# Tuning a nanobody against a bacterial acetyltransferase

The target is [ribosomal protein bS18]-alanine N-acetyltransferase from Moraxella atlantae.

Target sequence: MQNNRTASANYIHQIAHLERVLFDDAWTALSIGHWLSFTGHLAAVRLSLDGQLIGYALISQVFDSADLLRVGIAPDYQRQGIAQQLLTTVTAQLKQQSVERLLLEVREDNTAARALYGKLGFQQIHIRKNYYKNTDGSRCDALILQLDLTTCR

Starting nanobody, numbered sequentially along the chain: DVQLVESGGGLVQPGGSLRLSCAASGFTFSRYTMGWFRQAPGKEREFIGAINTSGSIAYYAVSEKGRFTISRDNSKNTLYLQMNSLRPEDTAVYYCAANFGNTVPPLPKGWEYWGQGTLVTVSS

The two are predicted to dock like this:
């Protein structure tokens, strides 16, 4: 039985396009499609008024937990609160499915992302020391952040 | 200091069964989700399945079709993989992996600790 409540095949190619714009390690349409075929994997999307995909989140839900793997916002729509709105929608849906926690991994030096996640109520629960290798040979910690979804509001 | 050591691999005939073990040390085993992966020659590392921190729920890749069972014994810091109805295409190096908390990273790079692997060969 597949759980595809927010997944949409119509948007796979648009997500892949934004991946190429936003990330050096972009996912292909084939990889996204294959990944979405797994039980508990989904993509949440945000559209502009004319139906253009302007934001997406890739989530893996297994057991009573979910992992946020990727958040992408189209460049012309960045810094307008869209990522916050998208994640608020995602967390509401996960709560309805009785998911107890949402986890993510963020670079310690990603100040903007950490500020957003802090505003959303994520708290650091674990650290992977020297996990990322930078292009200059230095290393950076990965922070594991968790949002508790068991609180009703 | 973290170690994950797989054992129980070897040569087995098609249709046979094998039980793999993964002995863990250097971390609080009961706080980690445990998983099994395999890597056939010339292929990428493939997810088999995972089991939550308490051992109460296991999650399997669809490709396993009910032949494999994952279990754990937190009192012995040990993870198990029971493999039945083995086929030549199950020939691979089998790895255990660990990740903090009650979540299953979908990609190998999301797993925090890895074992060295144990070879399973299914051949007549």
């Amino acid at each position: 039985m597949q759980n595809n409540r927010t997944a949409s095949a119509n948007y796979i190619h648009q997500i892949a396009h934004l991946e190429r714009v936003l990330f050096d390690d972009a996912w292909t349409a084939l990889s996204i499609g294959h990944w979405l075929s797994f039980t508990g994997h989904l993509a949440a999307v945000r559209l502009s008024l004319d139906g253009q995909l302007i934001g997406y989140a890739l989530i893996s839900q297994v057991f009573d937990s979910a992992d946020l793997l990727r958040v992408g916002i189209a460049p012309d729509y960045q810094r307008q609160g869209i990522a916050q709105q998208l994640l608020t929608t995602v967390t509401a849906q996960l709560k309805q499915q009785s998911v107890e926690r949402l986890l993510l991994e963020v670079r310690e030096d990603n100040t903007a992302a950490r500020a957003l996640y802090g505003k959303l109520g994520f708290q650091q629960i674990h650290i992977r020391k020297n996990y990322y290798k930078n292009t200059d040979g230095s290393r950076c910690d990965a922070l594991i952040l968790q949002l508790d979804l068991t609180t009703c509001r | 200091d973290v170690q994950l050591v797989e054992s129980g691999g070897g040569l087995v005939q098609p249709g046979g069964s094998l039980r793999l073990s993964c002995a863990a040390s250097g971390f609080t085993f009961s706080r980690y989700t445990m998983g099994w992966f395999r890597q056939a020659p010339g292929k990428e590392r493939e997810f088999i399945g995972a089991i939550n921190t308490s051992g109460s729920i296991a999650y399997y890749a669809v490709s396993e079709k009910g032949r494999f069972t994952i279990s754990r014994d937190n009192s012995k810091n040990t993870l198990y993989l029971q493999m039945n109805s083995l086929r030549p295409e199950d020939t691979a190096v089998y790895y255990c992996a660990a990740n903090f908390g009650n979540t299953v990273p979908p990609l190998p790079k999301g797993w925090e600790y890895w074992g060295q692997g144990t070879l399973v060969t299914v051949s007549s």

Every structure described here, and every gain or loss in binding, is computed rather than measured.

## 1. What does N99->D do?

In the binder's CDR3 loop, N99 hydrogen-bonds to target R128.

Prediction: The swap is expected to weaken binding, and the variant has no reliable docked position. An aspartate might seem a natural partner for arginine, so the original contact does not explain the loss.

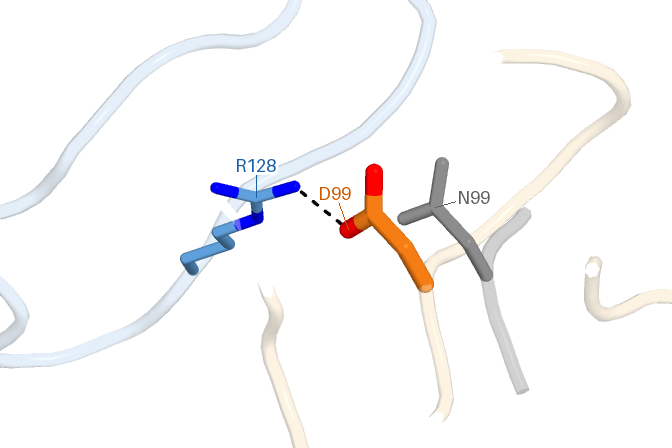
N99->D beside target R128, with the old side chain in gray, the new one in orange and target residues in blue. Each close-up shows one of several predicted models, with close polar atoms joined by dashes; a bond that most other predictions lack is treated as absent in the text.

## 2. How do F100->G, N102->R and P105->Y combine?

Binder F100 rests against target I125 and H126, N102 makes a backbone hydrogen bond with target S65, and P105 grazes target D67.

Prediction: Together they are predicted to weaken binding, leaving the nanobody's placement uncertain. Removing the phenyl ring could cost packing, but either bulky newcomer could also contribute.

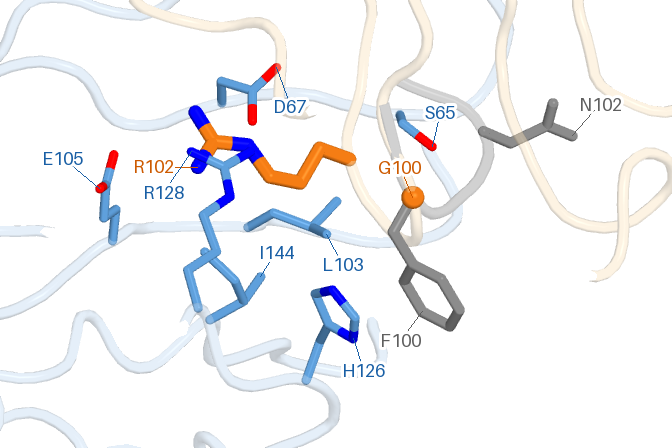
N102->R and F100->G overlaid on the parent's pose, near target S65, D67, L103 and H126.

## 3. What happens with F100->W?

This swap enlarges the binder ring that lies against target I125 and H126.

Prediction: Modelled binding weakens, and no dependable complex emerges. Tryptophan is still aromatic, so ring size or shape may matter here.

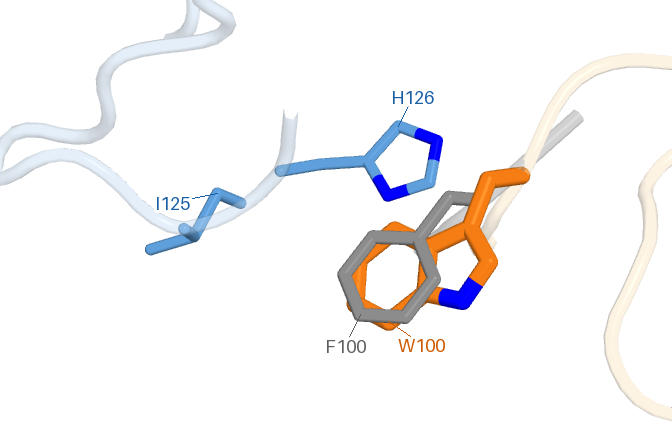
F100->W beside target I125 and H126.

## 4. What about A50->D, I51->L and I57->V?

All three sit in the binder's CDR2. I57 presses against target F63, which A50 and I51 only brush.

Prediction: This variant is also predicted to weaken binding, so the starting design remains the parent. Its docking is unresolved. A charge beside a nonpolar ring and a shorter side chain at 57 are both plausible costs.

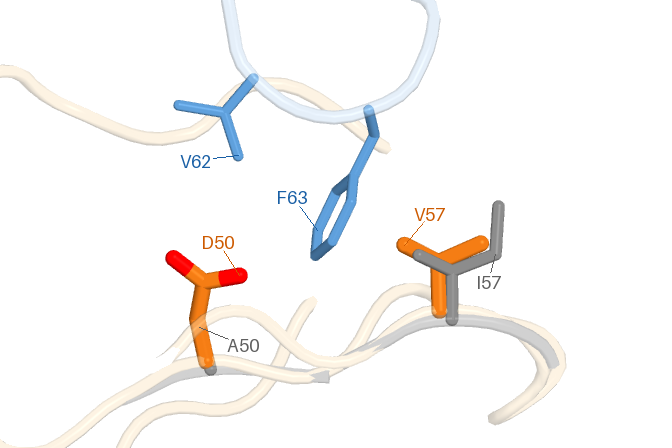
I57->V and A50->D overlaid on the parent's pose, with target V62 and F63.

## 5. What do I57->K, P105->R and K109->R change?

In the parent, I57 leans on target F63, P105 hardly reaches target D67, and K109 has a backbone hydrogen bond with target Y131.

Prediction: The trio is predicted to strengthen binding, and this variant becomes the parent. Binder K57 keeps the F63 contact. R105 forms salt bridges with target D67 and E105 and packs against target L69 and E105, while R109 trades the Y131 bond for a salt bridge with target D25. Binder V104 also gains a backbone hydrogen bond to target S60.

Pairing with these acids probably outweighs the like charges nearby, target R128 beside binder R105 and target R70 beside binder R109. No single swap can take the credit.

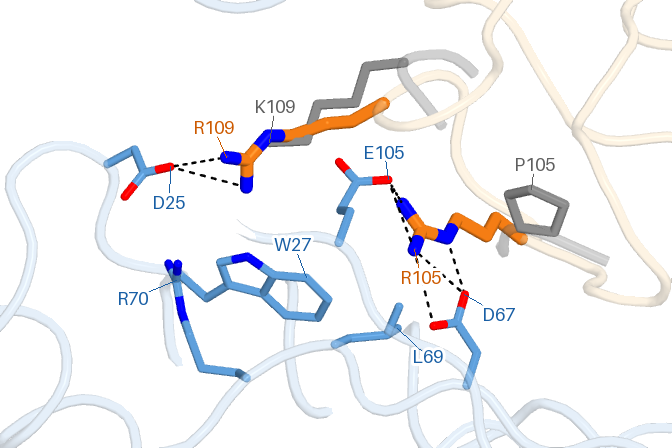
P105->R and K109->R among target D25, W27, D67, L69, R70 and E105.

## 6. How do N102->D and V104->M fare?

Binder N102 has its backbone hydrogen bond with target S65. Binder V104 has one with target S60 and sits against target V62 and F63.

Prediction: Computed binding strengthens, and both swaps join the parent. D102 keeps the S65 bond, and M104 keeps the packing without the S60 bond. Binder K57 gains a salt bridge with target D64, and binder T103 now hydrogen-bonds to target D67 instead of packing against it. Packing is lost between binder N52 and target F63, and between binder R105 and target E105.

The benefit may come from the neighbors' new polar contacts, though the two swaps cannot be separated.

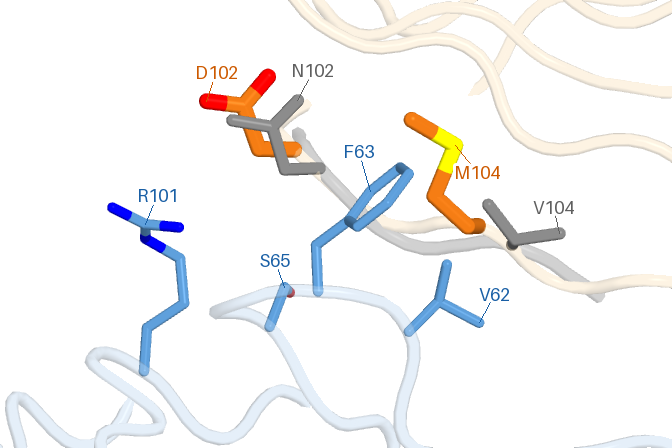
V104->M and N102->D with target V62, F63, S65 and R101.

## 7. What follows from G110->R?

Binder G110 has no side chain and meets target R128 through a backbone hydrogen bond.

Prediction: Arginine here is predicted to weaken binding. It keeps that bond and adds a salt bridge with target E105. Binder T103 also gains packing with target L103, and binder R109 a backbone hydrogen bond with target Y131. However, binder Y32 loses its hydrogen bond to target H126, and binder R105 and P106 lose their packing against target L69 and F38, respectively.

Making room for arginine seems to disturb more than it adds, perhaps because target E105 already has a partner in binder R105.

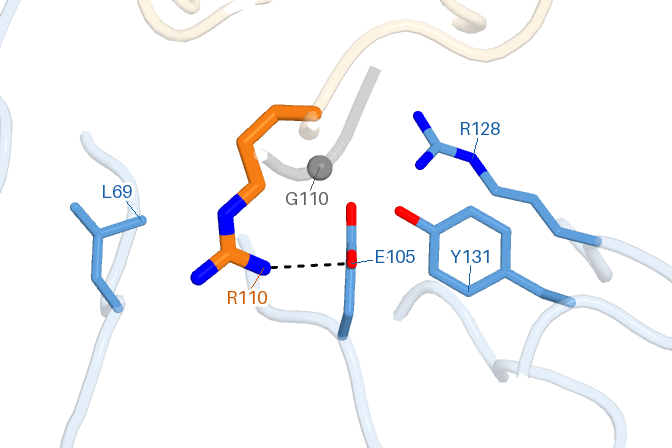
G110->R near target L69, E105, R128 and Y131.

## 8. What if D102->N accompanies R109->N?

Both swaps remove a binder charge. D102 makes a backbone hydrogen bond with target S65, while R109 pairs with target D25, close to target R70.

Prediction: Expect a large weakening of binding. N102 keeps the S65 bond and adds packing and a backbone hydrogen bond with target R101, but N109 finds no lasting partner. Losing the D25 salt bridge is a likely cost, although the missing charge at 102 may share the blame.

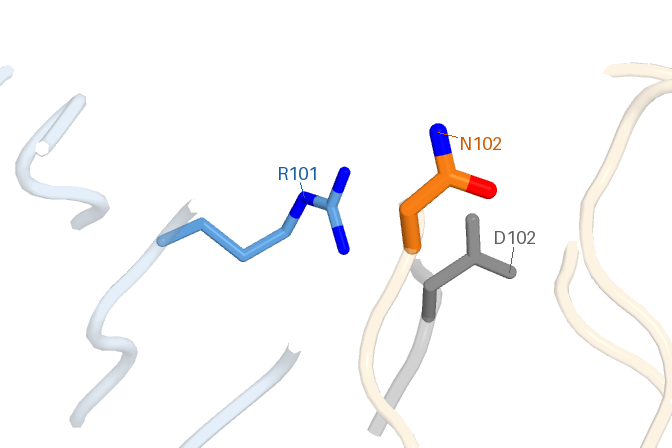
D102->N beside target R101.

## 9. What does D102->S do alone?

A small, neutral serine replaces the binder aspartate that has a backbone hydrogen bond with target S65.

Prediction: Binding is computed to weaken. S102 only skims target S65, R101 and L103. Binder G110 gains a backbone hydrogen bond to target Y131, but binder K57 loses its salt bridge with target D64, and binder T103 its hydrogen bond with target D67. Both lost contacts arrived in the variant that introduced D102, suggesting that aspartate helps position the wider interface.

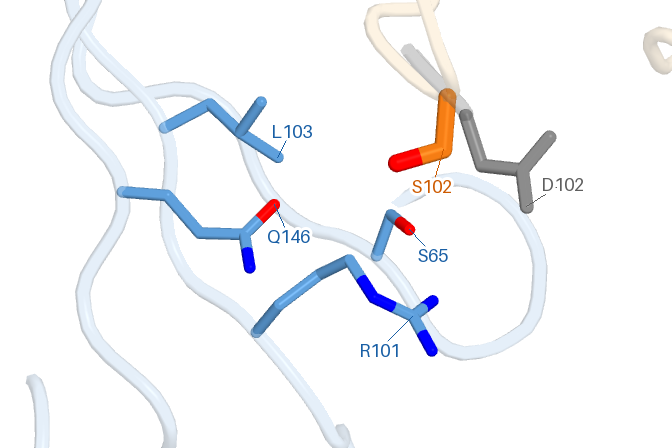
D102->S with target S65, R101, L103 and Q146.

## 10. How do K57->F and R105->F affect binding?

Binder K57 lies along target F63 and forms a salt bridge with target D64. Binder R105 packs against target D67 and L69 and pairs its charge with target D67 and E105.

Prediction: The two rings are predicted to weaken binding. F57 contacts target V62 and F63, and F105 contacts target D67 and L69, but the salt bridges are gone. Binder Y59 and M104 also lose their packing with target F63, and binder Y32 its hydrogen bond to target H126. Nonpolar contact apparently cannot replace charge pairing at these acidic sites.

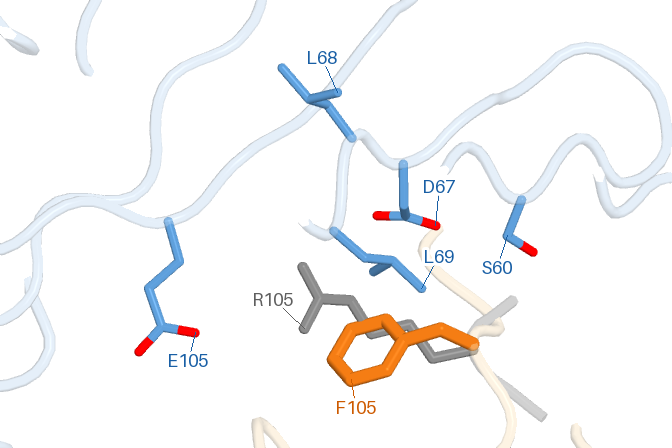
R105->F among target S60, D67, L68, L69 and E105.

## 11. What is the effect of E112->D?

Binder E112 hydrogen-bonds to target H126 and meets target R128 through both packing and a salt bridge. Aspartate carries the same charge on a side chain one carbon shorter.

Prediction: The swap sharply weakens predicted binding, and the nanobody can no longer be placed with confidence. Glutamate's reach is probably needed to engage both partners.

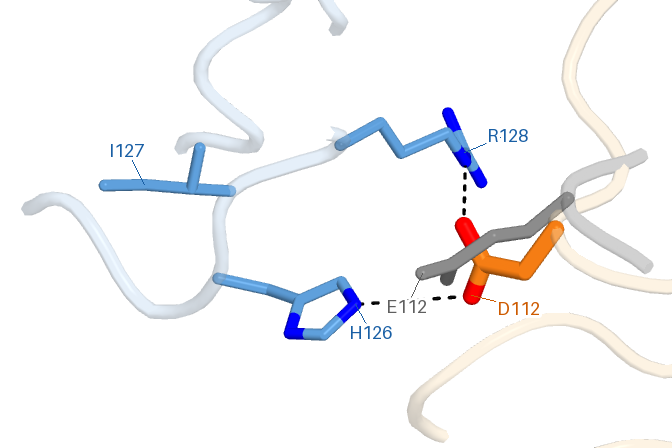
E112->D beside target H126, I127 and R128.

## 12. What comes of K57->E, Y59->D and E112->R?

Binder K57 touches target F63 and pairs with target D64, Y59 covers target V62 and F63, and E112 engages target H126 and R128.

Prediction: Binding is expected to be far weaker, with no trustworthy bound arrangement. In the parent's geometry, both charge reversals would turn salt bridges into repulsions, and D59 would face a nonpolar patch. Any of these could contribute.

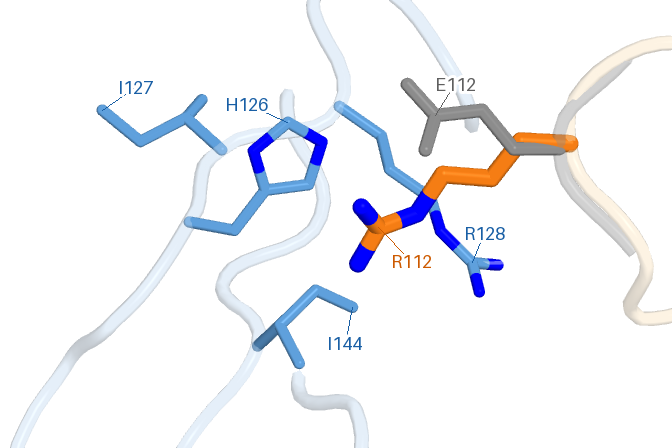
E112->R overlaid on the parent's pose, near target H126, I127, R128 and I144.

## 13. How does F100->N behave with W111->F?

Binder F100 sits against target I125 and H126, while binder W111 makes only glancing contact with target R128 and Y131.

Prediction: The pair is predicted to weaken binding greatly, and the docking becomes uncertain. A small, polar asparagine is unlikely to reproduce the packing of F100. W111 might also support the loop despite its light contact with the target.

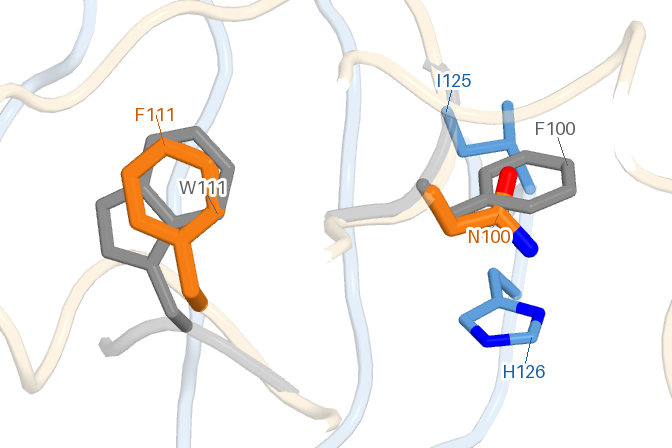
F100->N and W111->F overlaid on the parent's pose, with target I125 and H126.

## 14. What about K57->I, F100->G and W111->Y?

Binder K57, which contacts target F63 and D64, returns to its starting residue. F100 lies on target I125 and H126, and W111 brushes target R128 and Y131.

Prediction: Modelled binding is much weaker, without a convincing complex to inspect. Isoleucine cannot pair with target D64, and glycine offers no side chain for packing, but each swap's share of the loss is unknown.

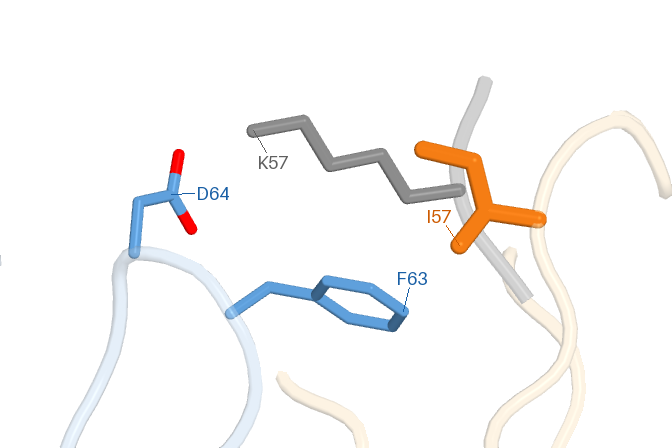
K57->I beside target F63 and D64.

## 15. What do F100->N, D102->N and R105->N do together?

Binder F100 contacts target I125 and H126, and D102 has its backbone bond with target S65. R105 rests on target D67 and L69, with salt bridges to target D67 and E105.

Prediction: The three asparagines are predicted to weaken binding severely, and no reliable placement results. Losing a ring and two charges probably strips too much from CDR3. Variant 6 remains the parent.

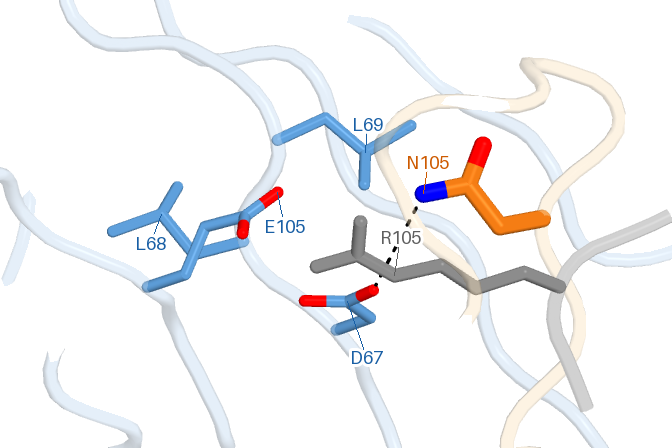
R105->N with target D67, L68, L69 and E105.

## 16. What happens with T103->S?

Binder T103 hydrogen-bonds to target D67. Serine retains the hydroxyl and drops a methyl group.

Prediction: This swap is predicted to strengthen binding greatly and is carried into the parent. S103 keeps the D67 bond. Next door, binder D102 gives up its backbone bond with target S65 for packing and a salt bridge with target R101. Removing the methyl may let the loop settle where those opposite charges can meet.

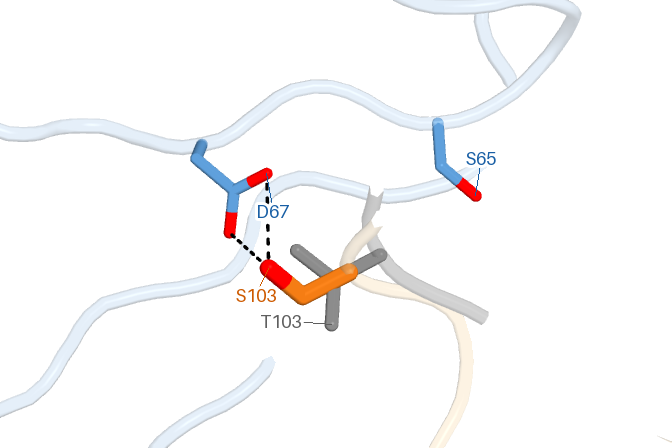
T103->S beside target S65 and D67.

## 17. What does Y59->G change?

The ring of binder Y59, in CDR2, lies against target V62 and F63.

Prediction: Computed binding weakens steeply, so the swap is not kept. G59 scarcely reaches target F63. Binder D102 also loses its packing with target R101 and regains the backbone bond with target S65. The tyrosine probably both covers the nonpolar patch and steadies the nanobody's orientation.

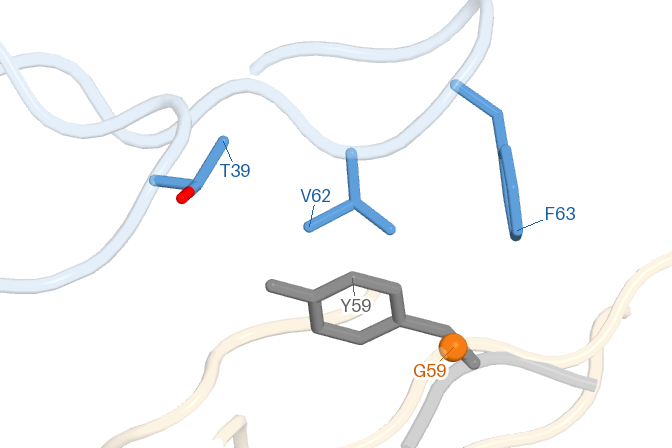
Y59->G near target T39, V62 and F63.

## What this target wants from a binder

The best design is variant 16, predicted to bind far more strongly than the start, with a confidently modelled interface. It carries I57->K, N102->D, T103->S, V104->M, P105->R and K109->R.

Final sequence: DVQLVESGGGLVQPGGSLRLSCAASGFTFSRYTMGWFRQAPGKEREFIGAINTSGSKAYYAVSEKGRFTISRDNSKNTLYLQMNSLRPEDTAVYYCAANFGDSMRPLPRGWEYWGQGTLVTVSS

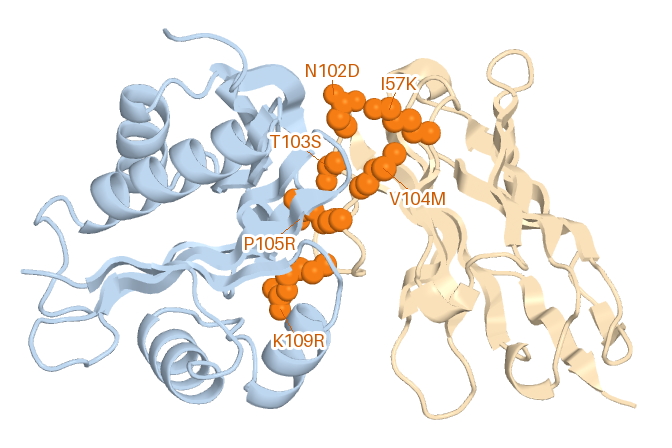
The whole final complex, with the target in pale blue, the binder in pale orange and side chains that differ from the start as orange spheres.

The predictions favor charges matched to local partners. Positive side chains suit binder positions 57 (facing target D64), 105 (target D67 and E105) and 109 (target D25), although that evidence comes from combined swaps. Acids suit the target's arginines: aspartate at binder 102 for R101, and the longer glutamate at binder 112 for R128 and nearby H126.

They also favor covering target V62 and F63 with binder Y59 and a nonpolar residue such as M104, and keeping binder F100 against target I125 and H126. Neutral hydrogen bonders do well at binder 99, where asparagine meets target R128, and at 103, where serine meets target D67. At binder 110, glycine is preferred to arginine.

The changes to avoid, by these predictions, are removing the ring at 59, enlarging or discarding the one at 100, shortening the acid at 112, and neutralizing or reversing the paired charges. An opposite charge nearby is not reason enough to add another, as both D99 and R110 on the binder weaken predicted binding.